The target is the IraD/Gp25-like domain-containing protein from Cardinium.

Target sequence: MEENYALNVGWKFPPFFNYHSNAVEMVRGLRAIKESLMILMRTRVGERIMEDDYGCDLTPLAFQPLDLNLETFMVNNIKQAIADHEPRVEVYQVQLTTPTDGEGVIAMHIRYKVRKWGIEDMLQYVYQP

Starting minibinder sequence: SVFGRAVPKLVVALVRLSDNGELNEETIPALQKELREWLAEEFLEEMRQAGELDSEEGRAAVEAYLQEQLRYFDEIFAAVVRELNQ

In silico complex, binder last:
Amino acid sequence: MEENYALNVGWKFPPFFNYHSNAVEMVRGLRAIKESLMILMRTRVGERIMEDDYGCDLTPLAFQPLDLNLETFMVNNIKQAIADHEPRVEVYQVQLTTPTDGEGVIAMHIRYKVRKWGIEDMLQYVYQP
Amino acid sequence: SVFGRAVPKLVVALVRLSDNGELNEETIPALQKELREWLAEEFLEEMRQAGELDSEEGRAAVEAYLQEQLRYFDEIFAAVVRELNQ
């Protein structure tokens, strides 16, 4: 019986113990990023003193029917705001929906990849004009 | 690698469940068991495809390695759950 056979198998698959501190860091990072995105989405542009370009302008959604042109415009606005103010992520999809039981409510599903770990995550943000 | 894929999947799954209020004293043991079994199945399938389960010696080595990795999984699972429940 070869005493080192398990070690030979092990060289193909790194052990879990190398990932303990990494997993906790990932949890903290994912939470911090999602919180940062939530704050960005709920902040009006110009609301912050000294950071007058920070925020996301969602006000067009309050004054127009959500048609294809408005949806495209808002998707681009959301993507640009995130690109400008949350560099830890890359947004790859933004979907806007109007739930049937929430007249005037717009649900936004923002799917992004966290650059540091390649982890995909999603934020749902509900806008009530 | 399995381990490179497993840790992000574990973190994403637990964060989602925590966000939904589904990570509590009643659900944690069942979830740990399910994730543990999933990891074991994925690892053993990779070993089977690599031919490492074709001999008695290979099967014994793979099983010993798996049990050690599942012990570390239990530690990582506990650490993540503790972080989420702060």

All structures and binding effects described here are computed predictions, not laboratory measurements.

The first variant is E52→R + E68→L + Y72→K. In the starting binder, loop residue E52 hydrogen-bonds to target Y5 and forms a salt bridge with target K12. On helix 3, E68 has no steady partner and Y72 rests on target F16 and F17. These substitutions yield a binder predicted to be looser, and the start remains the running best. No reliable pose emerges, so the cause is uncertain.

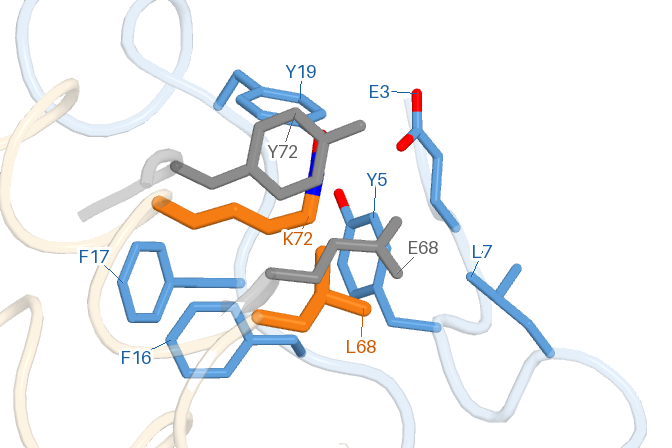
Y72→K and E68→L near target Y5, F16 and F17, with old side chains in gray, new ones in orange and target residues in blue. The close-ups each come from a single predicted structure, whose polar contacts are dashed; some don't hold up in repeat predictions, and the text doesn't count them.

I76→Y + V80→N + L84→Y alters a hydrophobic stripe on binder helix 3. I76 touches target F16, Y19 and H20, V80 touches target A23 and V27, and L84 meets target V27 and R31. Predicted affinity falls sharply, and the binder cannot be placed with confidence. Two bulky rings and a polar amide may fit poorly where aliphatic side chains lay.

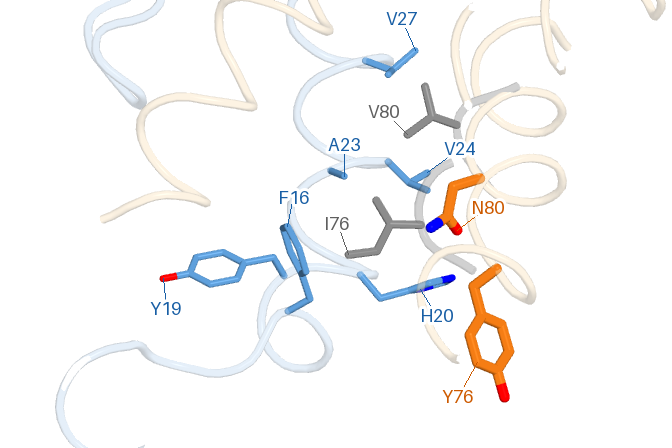
I76→Y and V80→N, overlaid on the earlier design's pose, beside target Y19, H20, A23 and V27.

E83→V replaces a helix 3 glutamate that lies against target V24, V27 and R28 and forms a salt bridge with that arginine. Carrying it, the binder is expected to bind worse than the running best. The new pose is uncertain, but valine has neither the charge nor the reach of glutamate, which plausibly accounts for the loss.

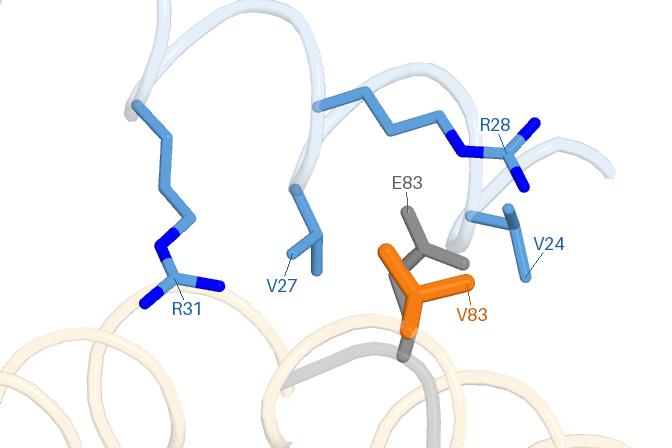
E83→V with target V24, V27, R28 and R31.

V7→A + E52→Q + Y72→F shortens a helix 1 valine nestled among target F16, Y19, A23 and M26. It also neutralizes the partner of target K12 and removes the hydroxyl from the ring touching target F16 and F17. The result is a looser binder in the prediction, with no dependable pose. Lost packing or lost charge pairing could each contribute.

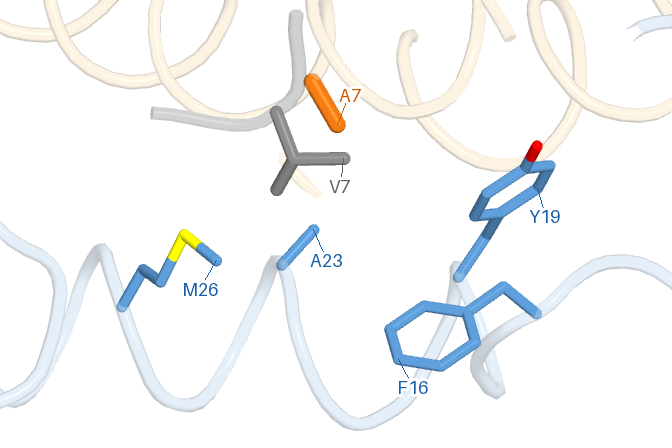
V7→A among target F16, Y19, A23 and M26.

Q69→F changes a helix 3 glutamine that contacts target P15 and F16 and hydrogen-bonds to the latter's backbone. Computed affinity rises greatly, and this variant becomes the running best. The binder shifts, bringing its F69 and Y65 against target W11, while binder M47 leaves target F13 and binder E52 loses its salt bridge. Burying aromatic surface around the tryptophan probably outweighs the polar bonds given up.

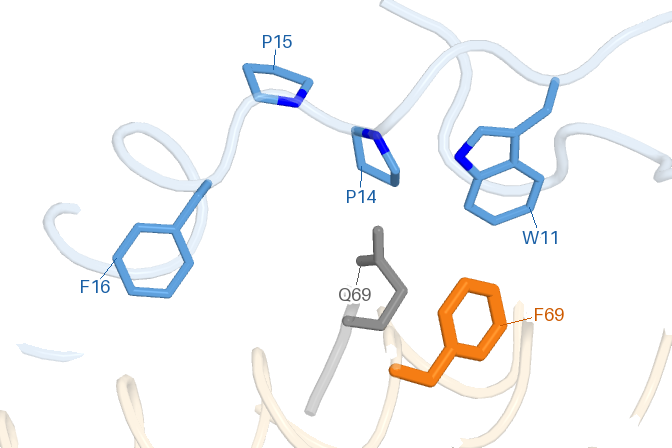
Q69→F with target W11, P14, P15 and F16.

V62→L + Y72→I + E75→Y lies entirely on helix 3. In the shifted pose, binder V62 grazes target L7, Y72 sits on target F13 and F16, and E75 only brushes target H20. The modelled binder binds much like the running best, which is kept. Its pose moves again: L62 has no steady partner, I72 retains target F16, and Y75 covers target F16 and H20, while binder A79 loses that histidine. Gains and losses may cancel.

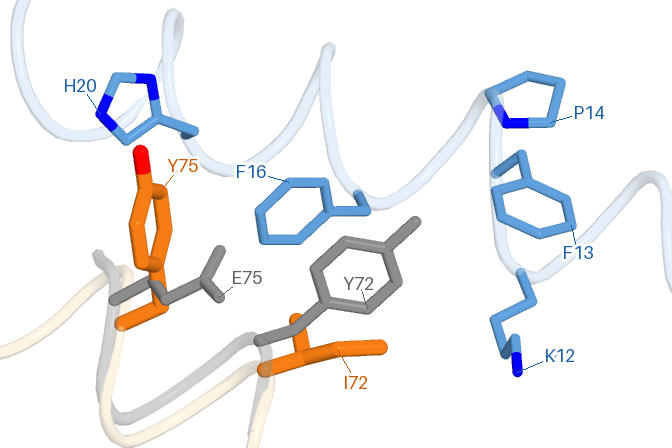
Y72→I and E75→Y beside target F13, F16 and H20.

D19→Q removes the charge from a helix 1 residue that forms a salt bridge with target K34. This single substitution yields a far looser predicted binder. Q19 still touches the lysine and hydrogen-bonds to it, and binder E83 gains a salt bridge with target R31. Apparently neither compensates, which suggests that the negative charge at position 19 matters in itself.

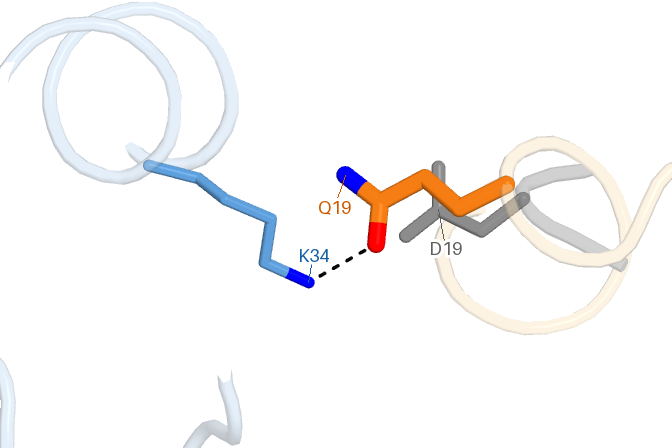
D19→Q next to target K34.

S18→Y + V62→F + Y72→W enlarges three binder side chains. S18, on helix 1, scarcely reaches target R31, V62 skims target L7, and Y72 contacts target F13 and F16. Expected affinity drops steeply. Neither Y18 nor F62 finds a lasting contact. W72 lies on target F16 and Y19, but binder F69 loses target W11 and binder V80 loses target A23, so the added bulk may disturb packing elsewhere.

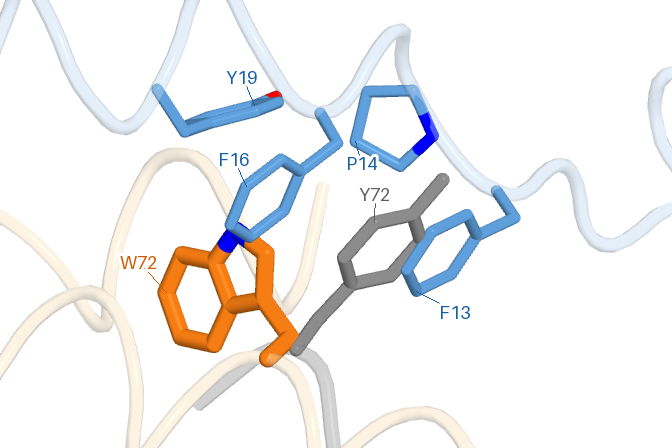
Y72→W with target F13, P14, F16 and Y19.

V7→L + S18→Q + L84→Q touches both main interface helices. Binder V7 sits against target Y19, A23 and M26, S18 is at the edge of target R31, and L84 covers target V27. With these changes, the binder is predicted to bind far worse than the running best, and its placement is unresolved. Crowding at position 7 or added polarity at position 84 could be responsible.

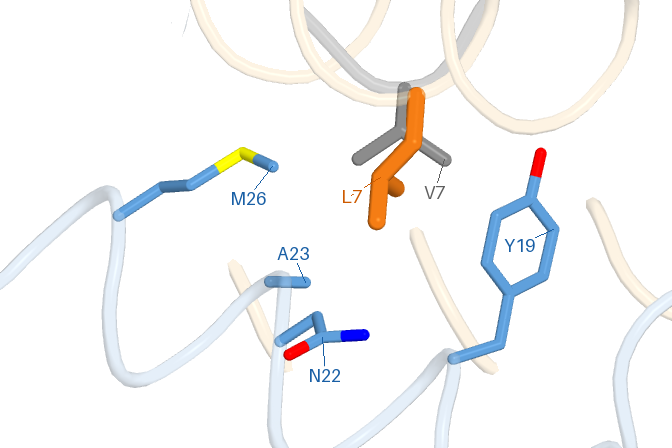
V7→L among target Y19, N22, A23 and M26.

Y72→H puts a smaller, more polar ring in place of the tyrosine lying on target F13 and F16. It yields a binder computed to be about equivalent to the running best, and is not carried forward. H72 keeps only the contact with target F16, so the tyrosine's reach to target F13 seems to add little.

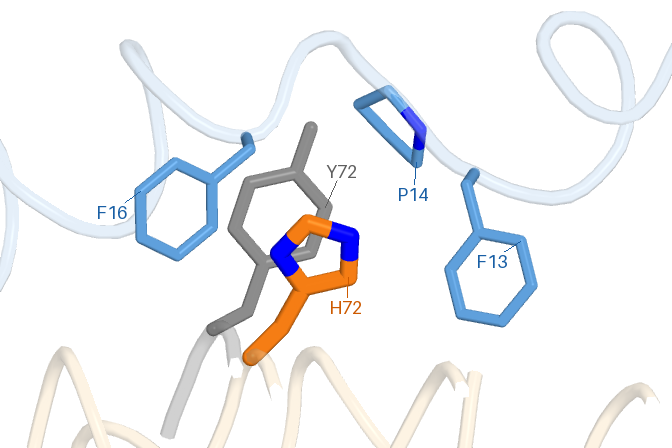
Y72→H beside target F13, P14 and F16.

In P8→T + E52→R + Y72→K, the outgoing helix 1 proline touches target M26 and I119, the loop glutamate touches target N8, and the tyrosine touches target F13 and F16. Predicted affinity rises, making this the running best. T8 stays on target I119, K72 lies along target F16, and R52 meets target W11, which binder F69 leaves. The long stems of arginine and lysine can pack against aromatic rings, though no single substitution can be credited here. Both were also in the first variant, so their effect may depend on F69 or on the accompanying substitution.

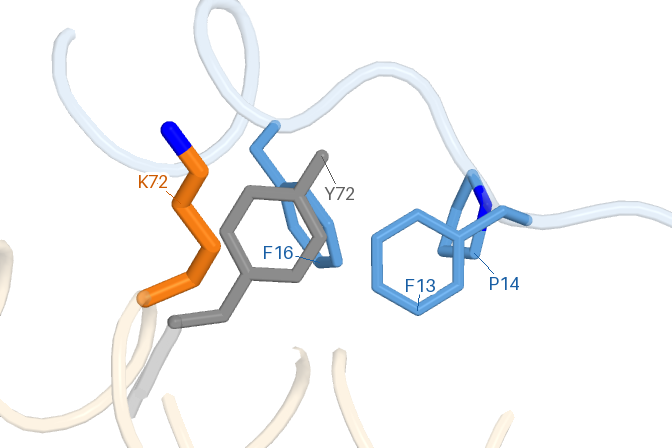
Y72→K beside target F13, P14 and F16.

D19→L + F69→Y + V80→K replaces the acidic partner of target K34, the ring now resting on target F13 and F16, and the valine against target A23 and V27. Carrying all three, the binder is expected to bind far worse than the running best. No trustworthy pose is available. Losing the acid fits the result for D19→Q, and a lysine facing hydrophobic surface may add to the cost.

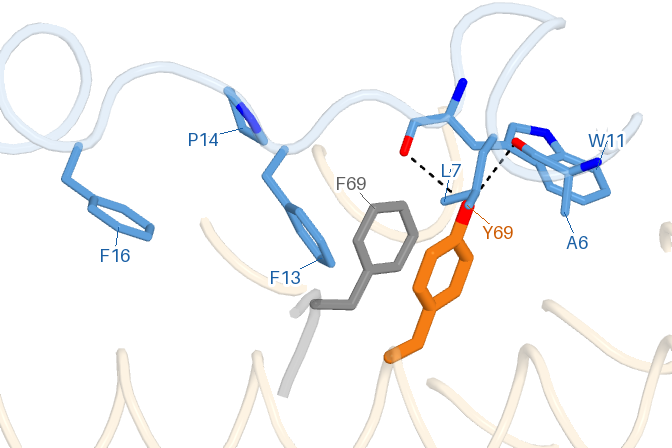
F69→Y with target W11, F13, P14 and F16.

K72→H exchanges the binder lysine lying along target F16 for a short ring. The substitution yields a binder modelled as looser. H72 still touches target F16, and binder R16 gains a hydrogen bond to the backbone of target E120, so the contacts do not explain why lysine is preferred in this background.

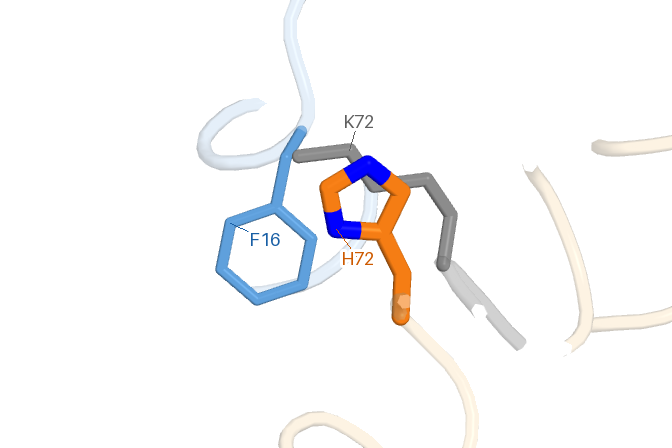
K72→H next to target F16.

V7→Y + A61→L + V80→W enlarges three small binder residues. V7 contacts target Y19 and A23, A61 on helix 3 has no stable contact, and V80 contacts target A23 and V27. Computed affinity falls a long way, leaving no well-defined pose. Both valines sit close against the target, where large rings probably have too little room.

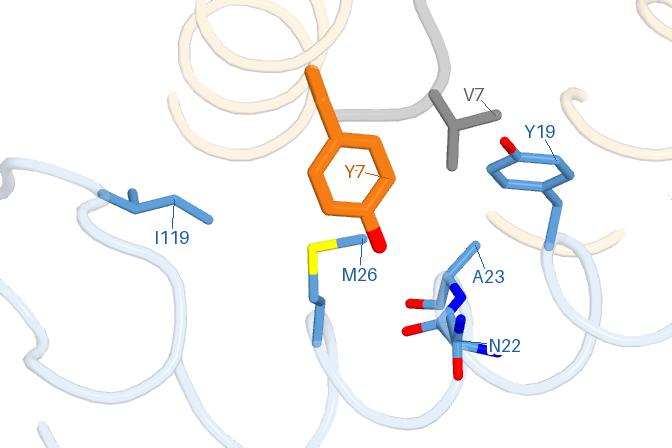
V7→Y, overlaid on the earlier design's pose, near target Y19, A23, M26 and I119.

V12→D + Y65→R + E83→Q alters three separate patches. V12 on helix 1 touches target I119, Y65 on helix 3 touches target W11 and F13, and E83 pairs with target R28. This variant is predicted to bind much worse than the running best, and its position on the target is unclear. Placing charges in two hydrophobic contacts while removing a salt bridge offers several possible causes.

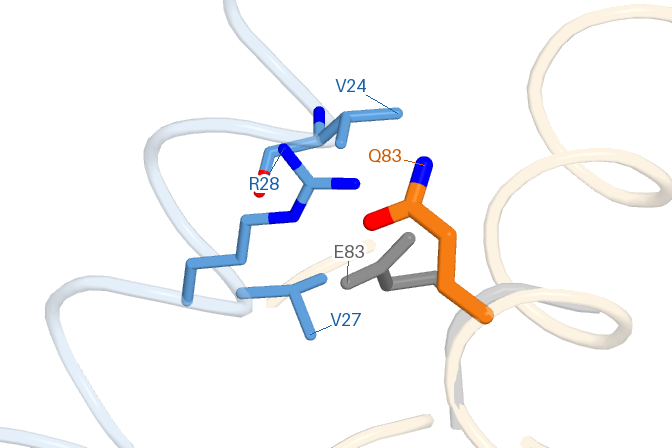
E83→Q, overlaid on the earlier design's pose, with target V24, V27 and R28.

V15→M lengthens a helix 1 side chain that rests on target V27. Applied to the running best, it yields a looser predicted binder. M15 keeps that contact and reaches target L30, but binder S1 loses its hydrogen bond to target Y19. The longer, more flexible side chain may seat the helix less well despite its extra reach.

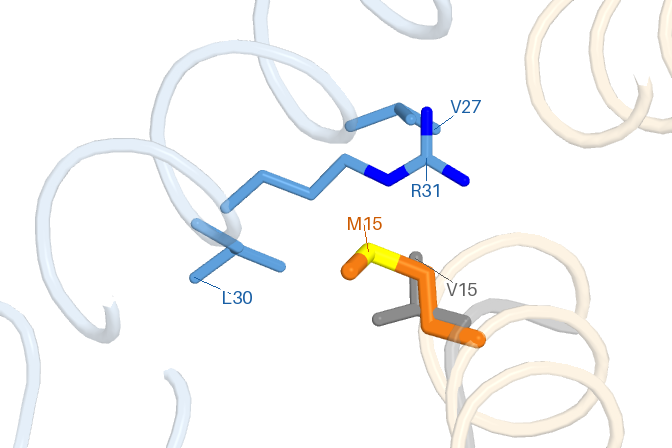
V15→M beside target V27, L30 and R31.

E75→N modifies a helix 3 position with no persistent target contact. Expected affinity holds steady, and the running best is unchanged. Binder N75 and I76 both come against target F16, while binder F3 and F69 lose it. Packing around this ring appears to be redistributed without net benefit.

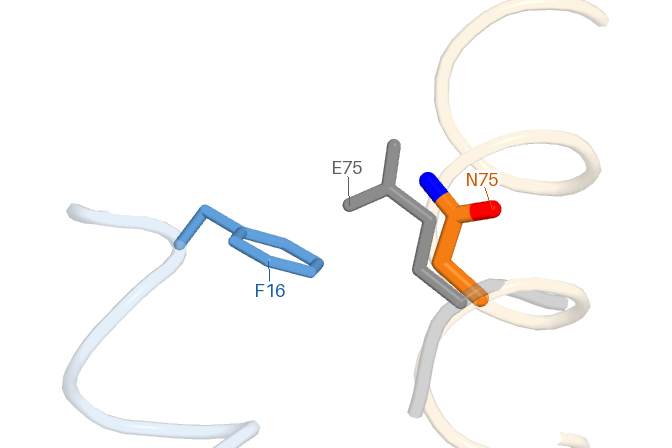
E75→N next to target F16.

R52→D reverses the charge of the binder loop residue lying on target W11. Carrying it, the binder is computed to bind like the running best, so R52 stays. D52 touches and hydrogen-bonds to target Y5, which binder A61 also reaches, while binder Y65 loses target W11. The loop seems able to trade one set of contacts for another.

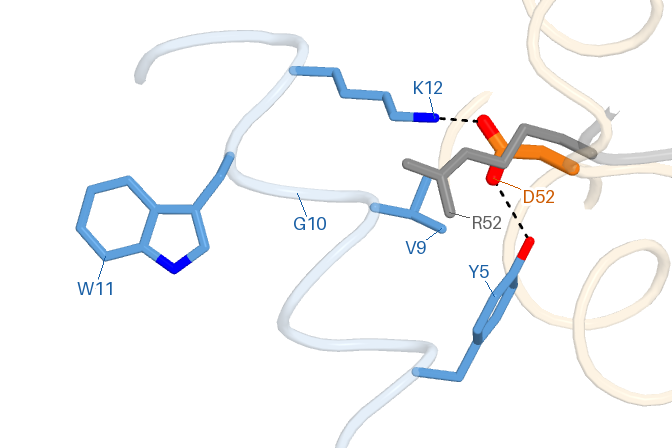
R52→D with target Y5, W11 and K12.

The best design overall carries P8→T + E52→R + Q69→F + Y72→K. It is predicted to bind far better than the start, with a confidently modelled interface.

Final sequence: SVFGRAVTKLVVALVRLSDNGELNEETIPALQKELREWLAEEFLEEMRQAGRLDSEEGRAAVEAYLQEFLRKFDEIFAAVVRELNQ

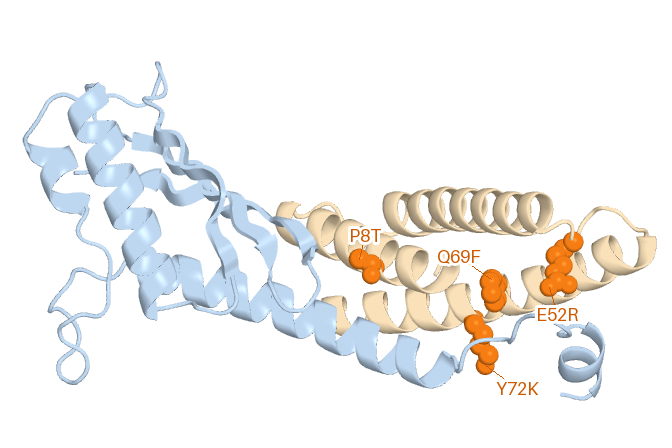
The whole final complex, with the target in pale blue, the binder in pale orange and side chains that differ from the start as orange spheres.

The predictions favor a binder with a compact aliphatic center. Binder V7, V11, V15, I76, V80 and L84 cover the surface around target Y19, A23, M26 and V27, with binder T8 and V12 alongside on target I119. Every variant that enlarges, shrinks or adds polarity to that center fares worse, although only V15→M is tested alone. Two acids beside it are also favored, each supported by a single substitution: D19 opposite target K34, where a neutral hydrogen bond is a poor replacement, and E83 opposite target R28.

Facing target W11, F13 and F16, the predictions favor phenylalanine at binder position 69, the clearest single gain, with Y65 packing nearby. In the final background, binder position 72 does better with lysine than histidine, while position 52 accepts either charge and position 75 accepts an amide. The changes to avoid are removing either acid, putting bulky or charged side chains into the aliphatic center, and adding large rings at the rim where they find no partner.